# A minibinder against a citrus Bet v I/major latex protein domain

The target was a Bet v I/Major latex protein domain-containing protein from Citrus.

Target sequence: MSLTGQVEAGVEIKAPASTVREYFCSKLHHVSSACPDKVQSVDLLEGEWGKAGSVIFGRYANEGKSDLSCKVIMEEIDYENNKITFKVIEGNLLDQYKSFCCFFQVTPKGEGSFVTWTLKYEKPNENVPEPAAMLQLCVDVTKDVAAKLIPQA

Starting binder: MSDDKKEYVKVFFFLKGRETPVEAEYYKKDDDGKYEVRIGDKIYSLEVPKGKSPIEAIFEFIKKQ

Co-folded model of the target and the binder:
Amino acid sequence: MSLTGQVEAGVEIKAPASTVREYFCSKLHHVSSACPDKVQSVDLLEGEWGKAGSVIFGRYANEGKSDLSCKVIMEEIDYENNKITFKVIEGNLLDQYKSFCCFFQVTPKGEGSFVTWTLKYEKPNENVPEPAAMLQLCVDVTKDVAAKLIPQA
Amino acid sequence: MSDDKKEYVKVFFFLKGRETPVEAEYYKKDDDGKYEVRIGDKIYSLEVPKGKSPIEAIFEFIKKQ
Repeated sequence: MSLTGQVEAGVEIKAPASTVREYFCSKLHHVSSACPDKVQSVDLLEGEWGKAGSVIFGRYANEGKSDLSCKVIMEEIDYENNKITFKVIEGNLLDQYKSFCCFFQVTPKGEGSFVTWTLKYEKPNENVPEPAAMLQLCVDVTKDVAAKLIPQA
Repeated sequence: MSDDKKEYVKVFFFLKGRETPVEAEYYKKDDDGKYEVRIGDKIYSLEVPKGKSPIEAIFEFIKKQ
């Protein structure tokens, strides 16, 4: 039986929503400067930064493992709702999952914003765990990036 | 800056046999790996082992309930 599932996390941050959306849409090549211990590089392989259909390549560390990688297509950018869909097309996640998509959304909240990450995946069998560590990485990267985007008070 | 110390992370777990996800909120209580976890009306104190993420630990906690 093919098992589709999802996990979702949200976190309140102090950076404005439009700034955060623009960063994750167009400026992901700067992520390694914000959190070099988590993400070592993000490179554009095809298309243009900030455009749907672009293909990007990330090198990252997680769960005490280094030299992890993913090739991701930025499948959809919804500017009205500040949503971005990233589809994993190659990399370590596809060694464990038959399919894997990451959905980013940011909404205004007070003077800052609320960021959600939704991971949707298909397991080859029920023994494959939910991707909790990847969800945690998405949250941690978001917080590190946001800290760099907050003007000094 | 003391008024912004509690940064909750909200997590949704989609479990077999449930039509709605289990919602949890957590924040780090101290540097020794202690977290406050809120699930519904209940509050728990969880110790997260070094090298394990709080989201993973909370998910395992919920599955054992």

Structures and outcomes alike were computed rather than measured, each effect coming from a comparison of predicted interfaces.

## The first strand and the loops

The first mutant carried D4E and V11A. Binder D4 had no steady contact, while V11, in the first strand, grazed target E8, A9 and L135. Were the binder to take on both swaps, the predicted result would be a large loss of binding. Position 4 stayed free, and alanine no longer reached L135. The smaller side chain may have left a hydrophobic gap. The starting design remained the baseline.

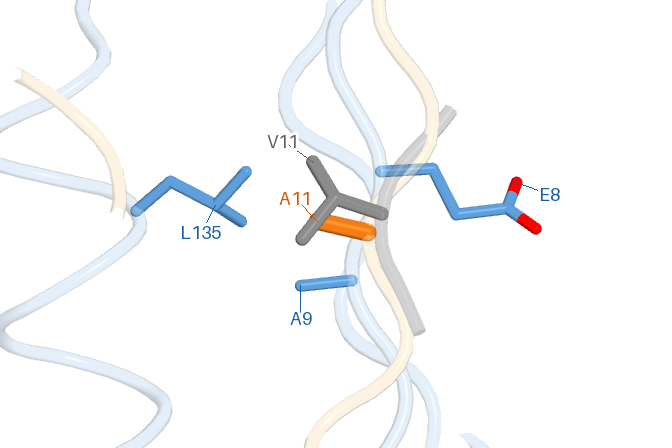
V11A beside target E8, A9 and L135, with the old side chain gray, the new one orange and target residues blue. Only one of the repeated predictions is pictured each time, with dashes for its possible hydrogen bonds; the discussion ignores those that don't recur across predictions.

E7T and S53V altered loop residues that formed a salt bridge with target K143 and rested on target Q136, respectively. This mutant's modelled hold was essentially unchanged, and the baseline stayed. The bridge vanished, valine added target A133, and binder K10 settled against target F114. Either the bridge mattered little or the new packing offset it.

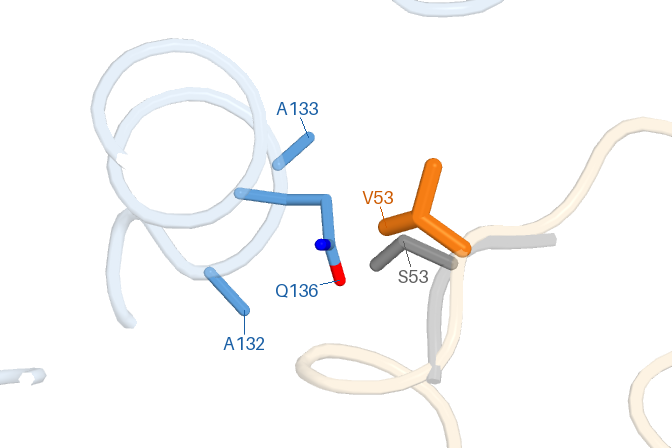
S53V with target A132, A133 and Q136.

## The helix and its approach

D4Y, E7L and F59I changed the free D4, the partner of target K143, and a helix residue lying against target E130. Seemingly, predicted affinity was far below the baseline's. Tyrosine found no partner, leucine lay against K143 without pairing charges, and isoleucine only brushed target E130 and A132. Its β-branched shape may have suited the helix poorly.

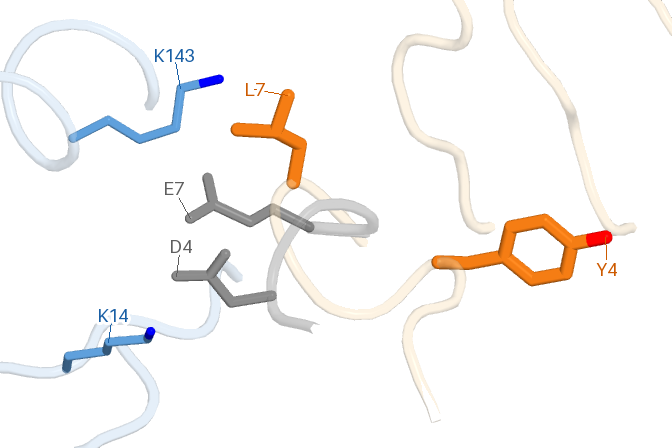
E7L and D4Y with target K14 and K143.

F12H, S53L and F59N came next. Binder F12 lay on target E8 and shared a backbone hydrogen bond with it; S53 and F59 touched target Q136 and E130. Modelled recognition was much poorer. Histidine and asparagine added hydrogen bonds to E8 and E130, and leucine reached target A133. Those bonds perhaps failed to repay the loss of two hydrophobic rings.

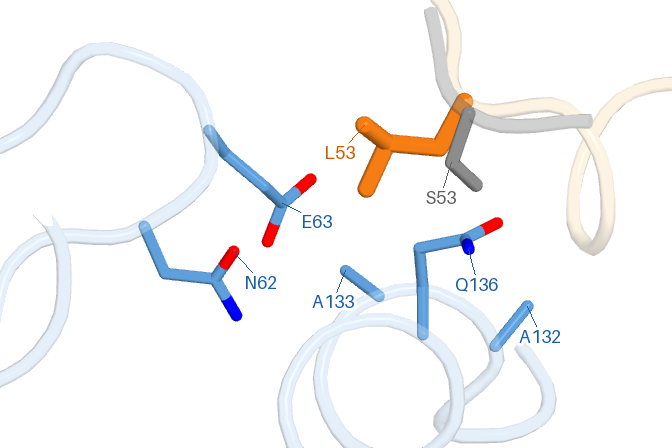
S53L with target N62, E63, A132, A133 and Q136.

E7K, S53Q and K63N replaced the bridge to target K143, the serine on target Q136, and a helix lysine grazing target E130. Together they would, by prediction, reduce binding. Glutamine reached target A133, but positions 7 and 63 made no steady contact. A lysine facing K143 may have been repelled.

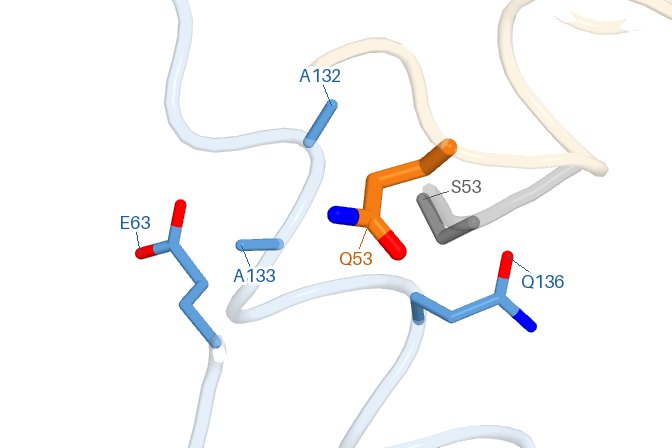
S53Q with target E63, A132, A133 and Q136.

D4N and F59H changed the unengaged aspartate and the ring on target E130. The computed hold was weaker. Position 4 remained free and histidine still lay on E130, so contacts offered no explanation, although position 59 may prefer a less polar side chain.

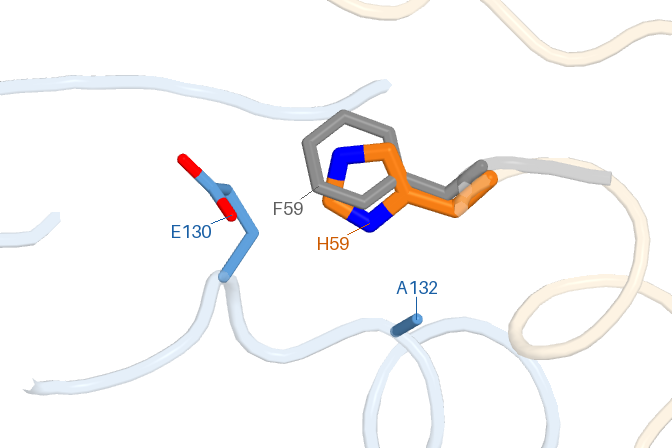
F59H with target E130 and A132.

F12I and F59L replaced the rings on target E8 and E130. Predicted affinity appeared higher, and this mutant became the baseline. Isoleucine kept both the backbone bond and the packing on E8. Leucine only skimmed E130 and target A132, while binder L15 moved against E130. Isoleucine favors strands and leucine helices, which may explain the gain, but neither swap was tested alone.

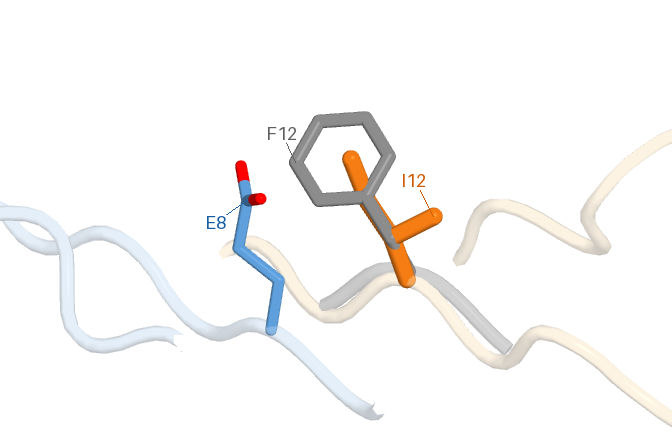
F12I with target E8.

## Around target Q6 and E126

F14R, K16N and S53D followed. Binder F14 lay on target Q6 and bonded to its backbone, K16 formed a salt bridge with target E126, and S53 touched target Q136. Recognition was predicted to be poorer. Arginine preserved the Q6 contacts, but asparagine lost the bridge, aspartate sat near target D140, and binder E56 left target A132 and A133. Poorer charge matching was a plausible cause.

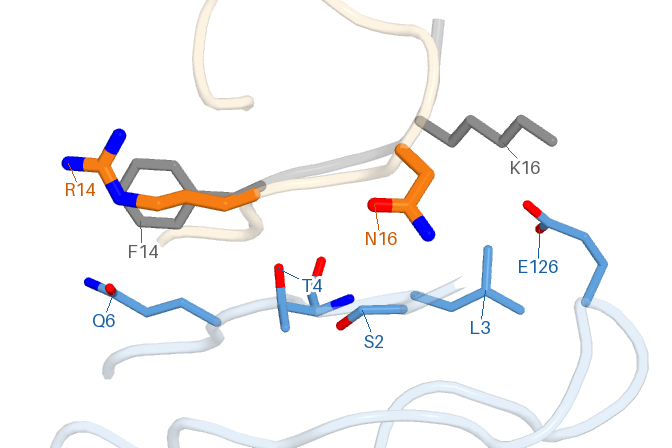
K16N and F14R with target S2, L3, T4, Q6 and E126.

F14T and P54T changed the ring on target Q6 and the proline resting on target Q136 at the start of the binder's helix. Adopting them would bring a predicted loss of binding. Both threonines made backbone hydrogen bonds to those partners, but neither packed against them, suggesting that side-chain coverage mattered.

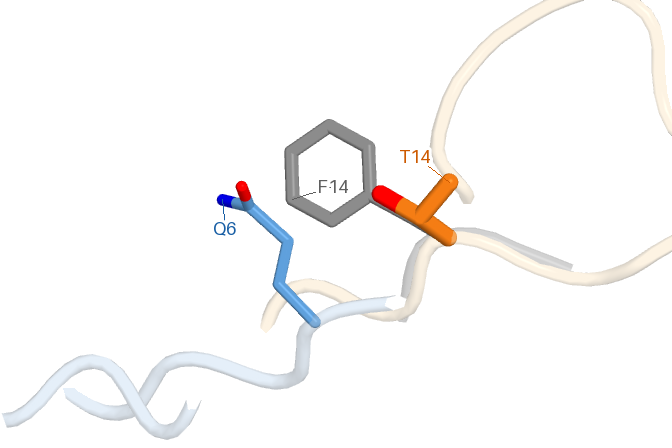
F14T with target Q6.

## Facing target E130 to K143

S53Y, E56M and K63Y were combined. In this baseline, binder S53 touched target Q136, E56 lay on target A132 and A133 near the like-charged target E63, and K63 formed a salt bridge with target E130. The modelled hold was weaker. Tyrosine 53 spread over both alanines, methionine removed the charge conflict but lost A133, and tyrosine 63 hydrogen-bonded to E130. Giving up the salt bridge may have outweighed the gains.

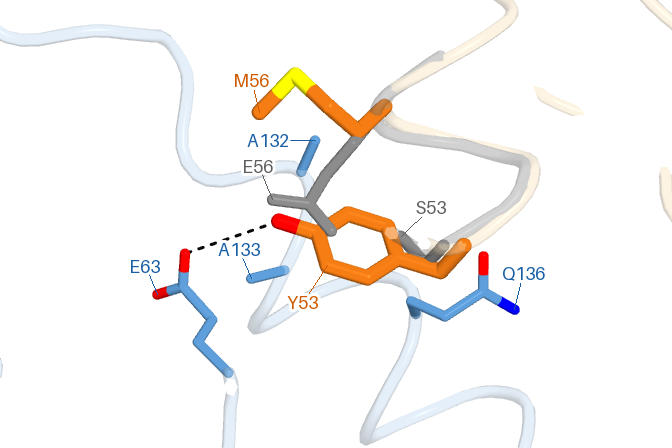
S53Y and E56M with target E63, A132, A133 and Q136.

K5V and L59T altered a free loop lysine and the leucine skimming target E130 and A132. Computed affinity appeared far lower. Contacts at both positions were unchanged and did not explain the drop. Threonine, polar and β-branched, may have unsettled the binder's helix.

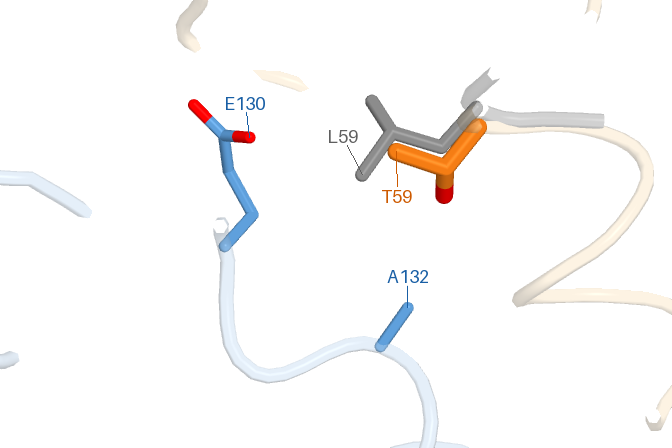
L59T with target E130 and A132.

L15F, Y26G and E56M changed the leucine on target E130, a second-strand tyrosine hydrogen-bonded to target Q136, and the glutamate on target A132 and A133. Predicted recognition was much poorer. Methionine kept both alanines, but positions 15 and 26 lost contact. The binder shifted, breaking its backbone bonds to target E8 and G10. Glycine may have removed support from the fold.

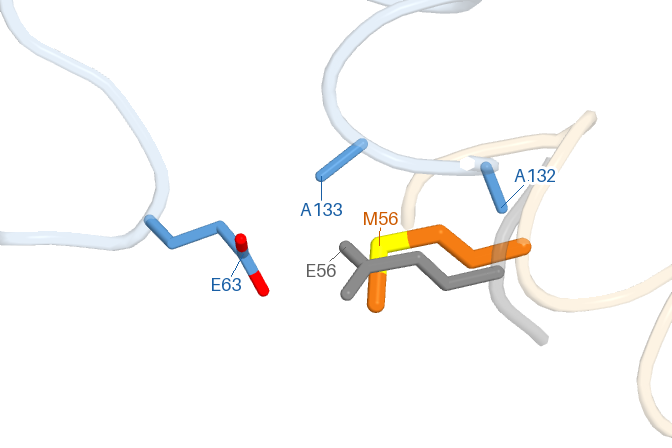
E56M with target E63, A132 and A133.

V9M, I12K and I55T replaced hydrophobic residues: V9 lay on target V139, I12 on target E8, and I55 on target A132, L135 and Q136. Were the binder to accept all three, a large loss of binding would be expected. Methionine reached further and lysine formed a salt bridge with E8, while threonine gained a hydrogen bond to Q136 but lost L135. The new polar contacts probably could not replace hydrophobic burial.

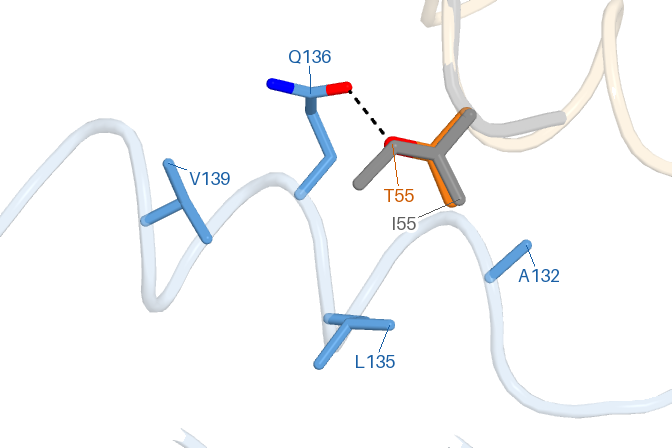
I55T with target A132, L135, Q136 and V139.

K5H, P54Y and K63E changed the free lysine, the proline on target Q136, and the partner of target E130. The predicted hold was much weaker. Histidine stayed free, and tyrosine hydrogen-bonded to Q136 and target K143. However, the salt bridge disappeared, and binder V9, L15 and Y26 lost their contacts with target V139, E130 and Q136. Added bulk and reversed charge may both have disturbed the fit.

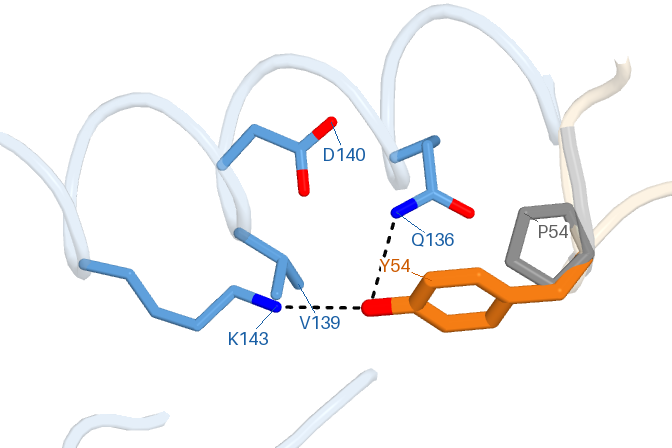
P54Y with target Q136, V139, D140 and K143.

Y26T and K63S shortened the side chains bonded to target Q136 and E130. Modelled affinity seemed lower. Neither replacement made steady contact, suggesting that at least one of these long-reaching polar links was useful.

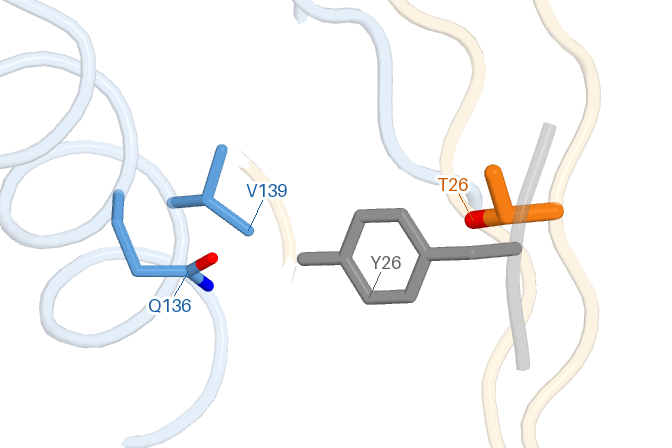
Y26T with target Q136 and V139.

## Along target Q6 to G10

K5D, Y8P and K10Y came together. Binder K5 was free, Y8 grazed target G10, and K10 bonded to the backbone of G10. Predicted recognition was better, and this mutant became the baseline. Tyrosine 10 kept the backbone bond and packed on target F114, proline brushed target G10 and V11, and aspartate stayed free. Aromatic packing or a stiffer loop may have helped, even though binder E7 now approached the like-charged target E12.

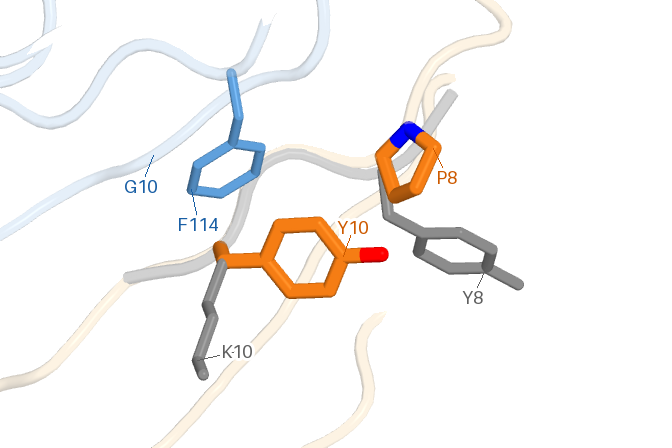
K10Y and Y8P with target G10 and F114.

I12T and F14Y changed residues that packed on, and shared backbone bonds with, target E8 and Q6. Taking them on would leave predicted binding about the same, so the baseline was kept. Threonine retained only its backbone bond. Tyrosine lost its own but covered Q6 and E8 and hydrogen-bonded to E8, while binder D3 paired with target K14. Gains and losses perhaps cancelled.

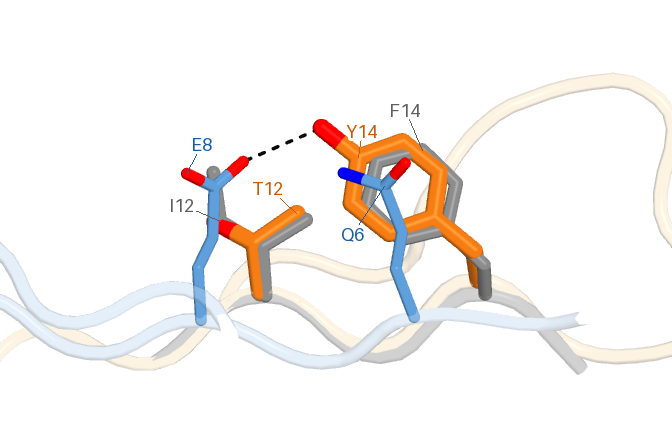
F14Y and I12T with target Q6 and E8.

## What the target asks of a binder

The best design carried K5D, Y8P, K10Y, F12I and F59L, and its predicted binding was far better than the starting binder's.

Final sequence: MSDDDKEPVYVIFFLKGRETPVEAEYYKKDDDGKYEVRIGDKIYSLEVPKGKSPIEAILEFIKKQ

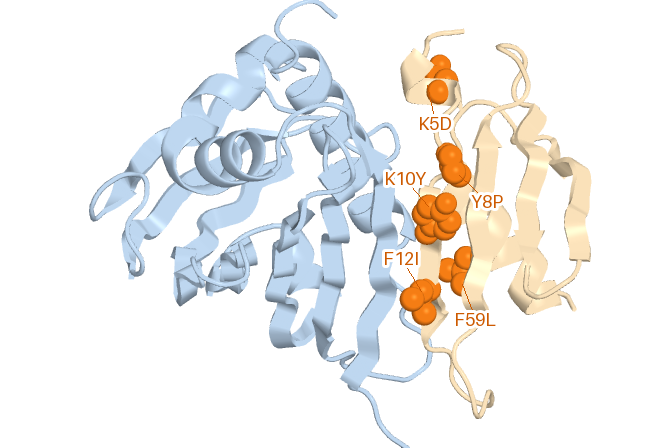
The final complex, with the target pale blue, the binder pale orange and the changed side chains as orange spheres.

The predictions favored a binder strand pairing through positions 10, 12 and 14 with the backbone of target G10, E8 and Q6. Its preferred side chains provided packing: tyrosine at 10 against target F114, isoleucine at 12 and an aromatic ring at 14, with valines at 9 and 11.

Against the target helix, they favored hydrophobic I55 on target A132, L135 and Q136, with binder P54 and Y26 also engaging Q136. Leucines at 15 and 59 suited the region around target E130, and lysines at 16 and 63 complemented target E126 and E130.

Because swaps always came in groups, individual preferences remain inferences. The predictions argued against polar or β-branched residues at 59, shortening 26 or 63, placing acids near target E130 or D140, and trading hydrophobic packing for extra hydrogen bonds.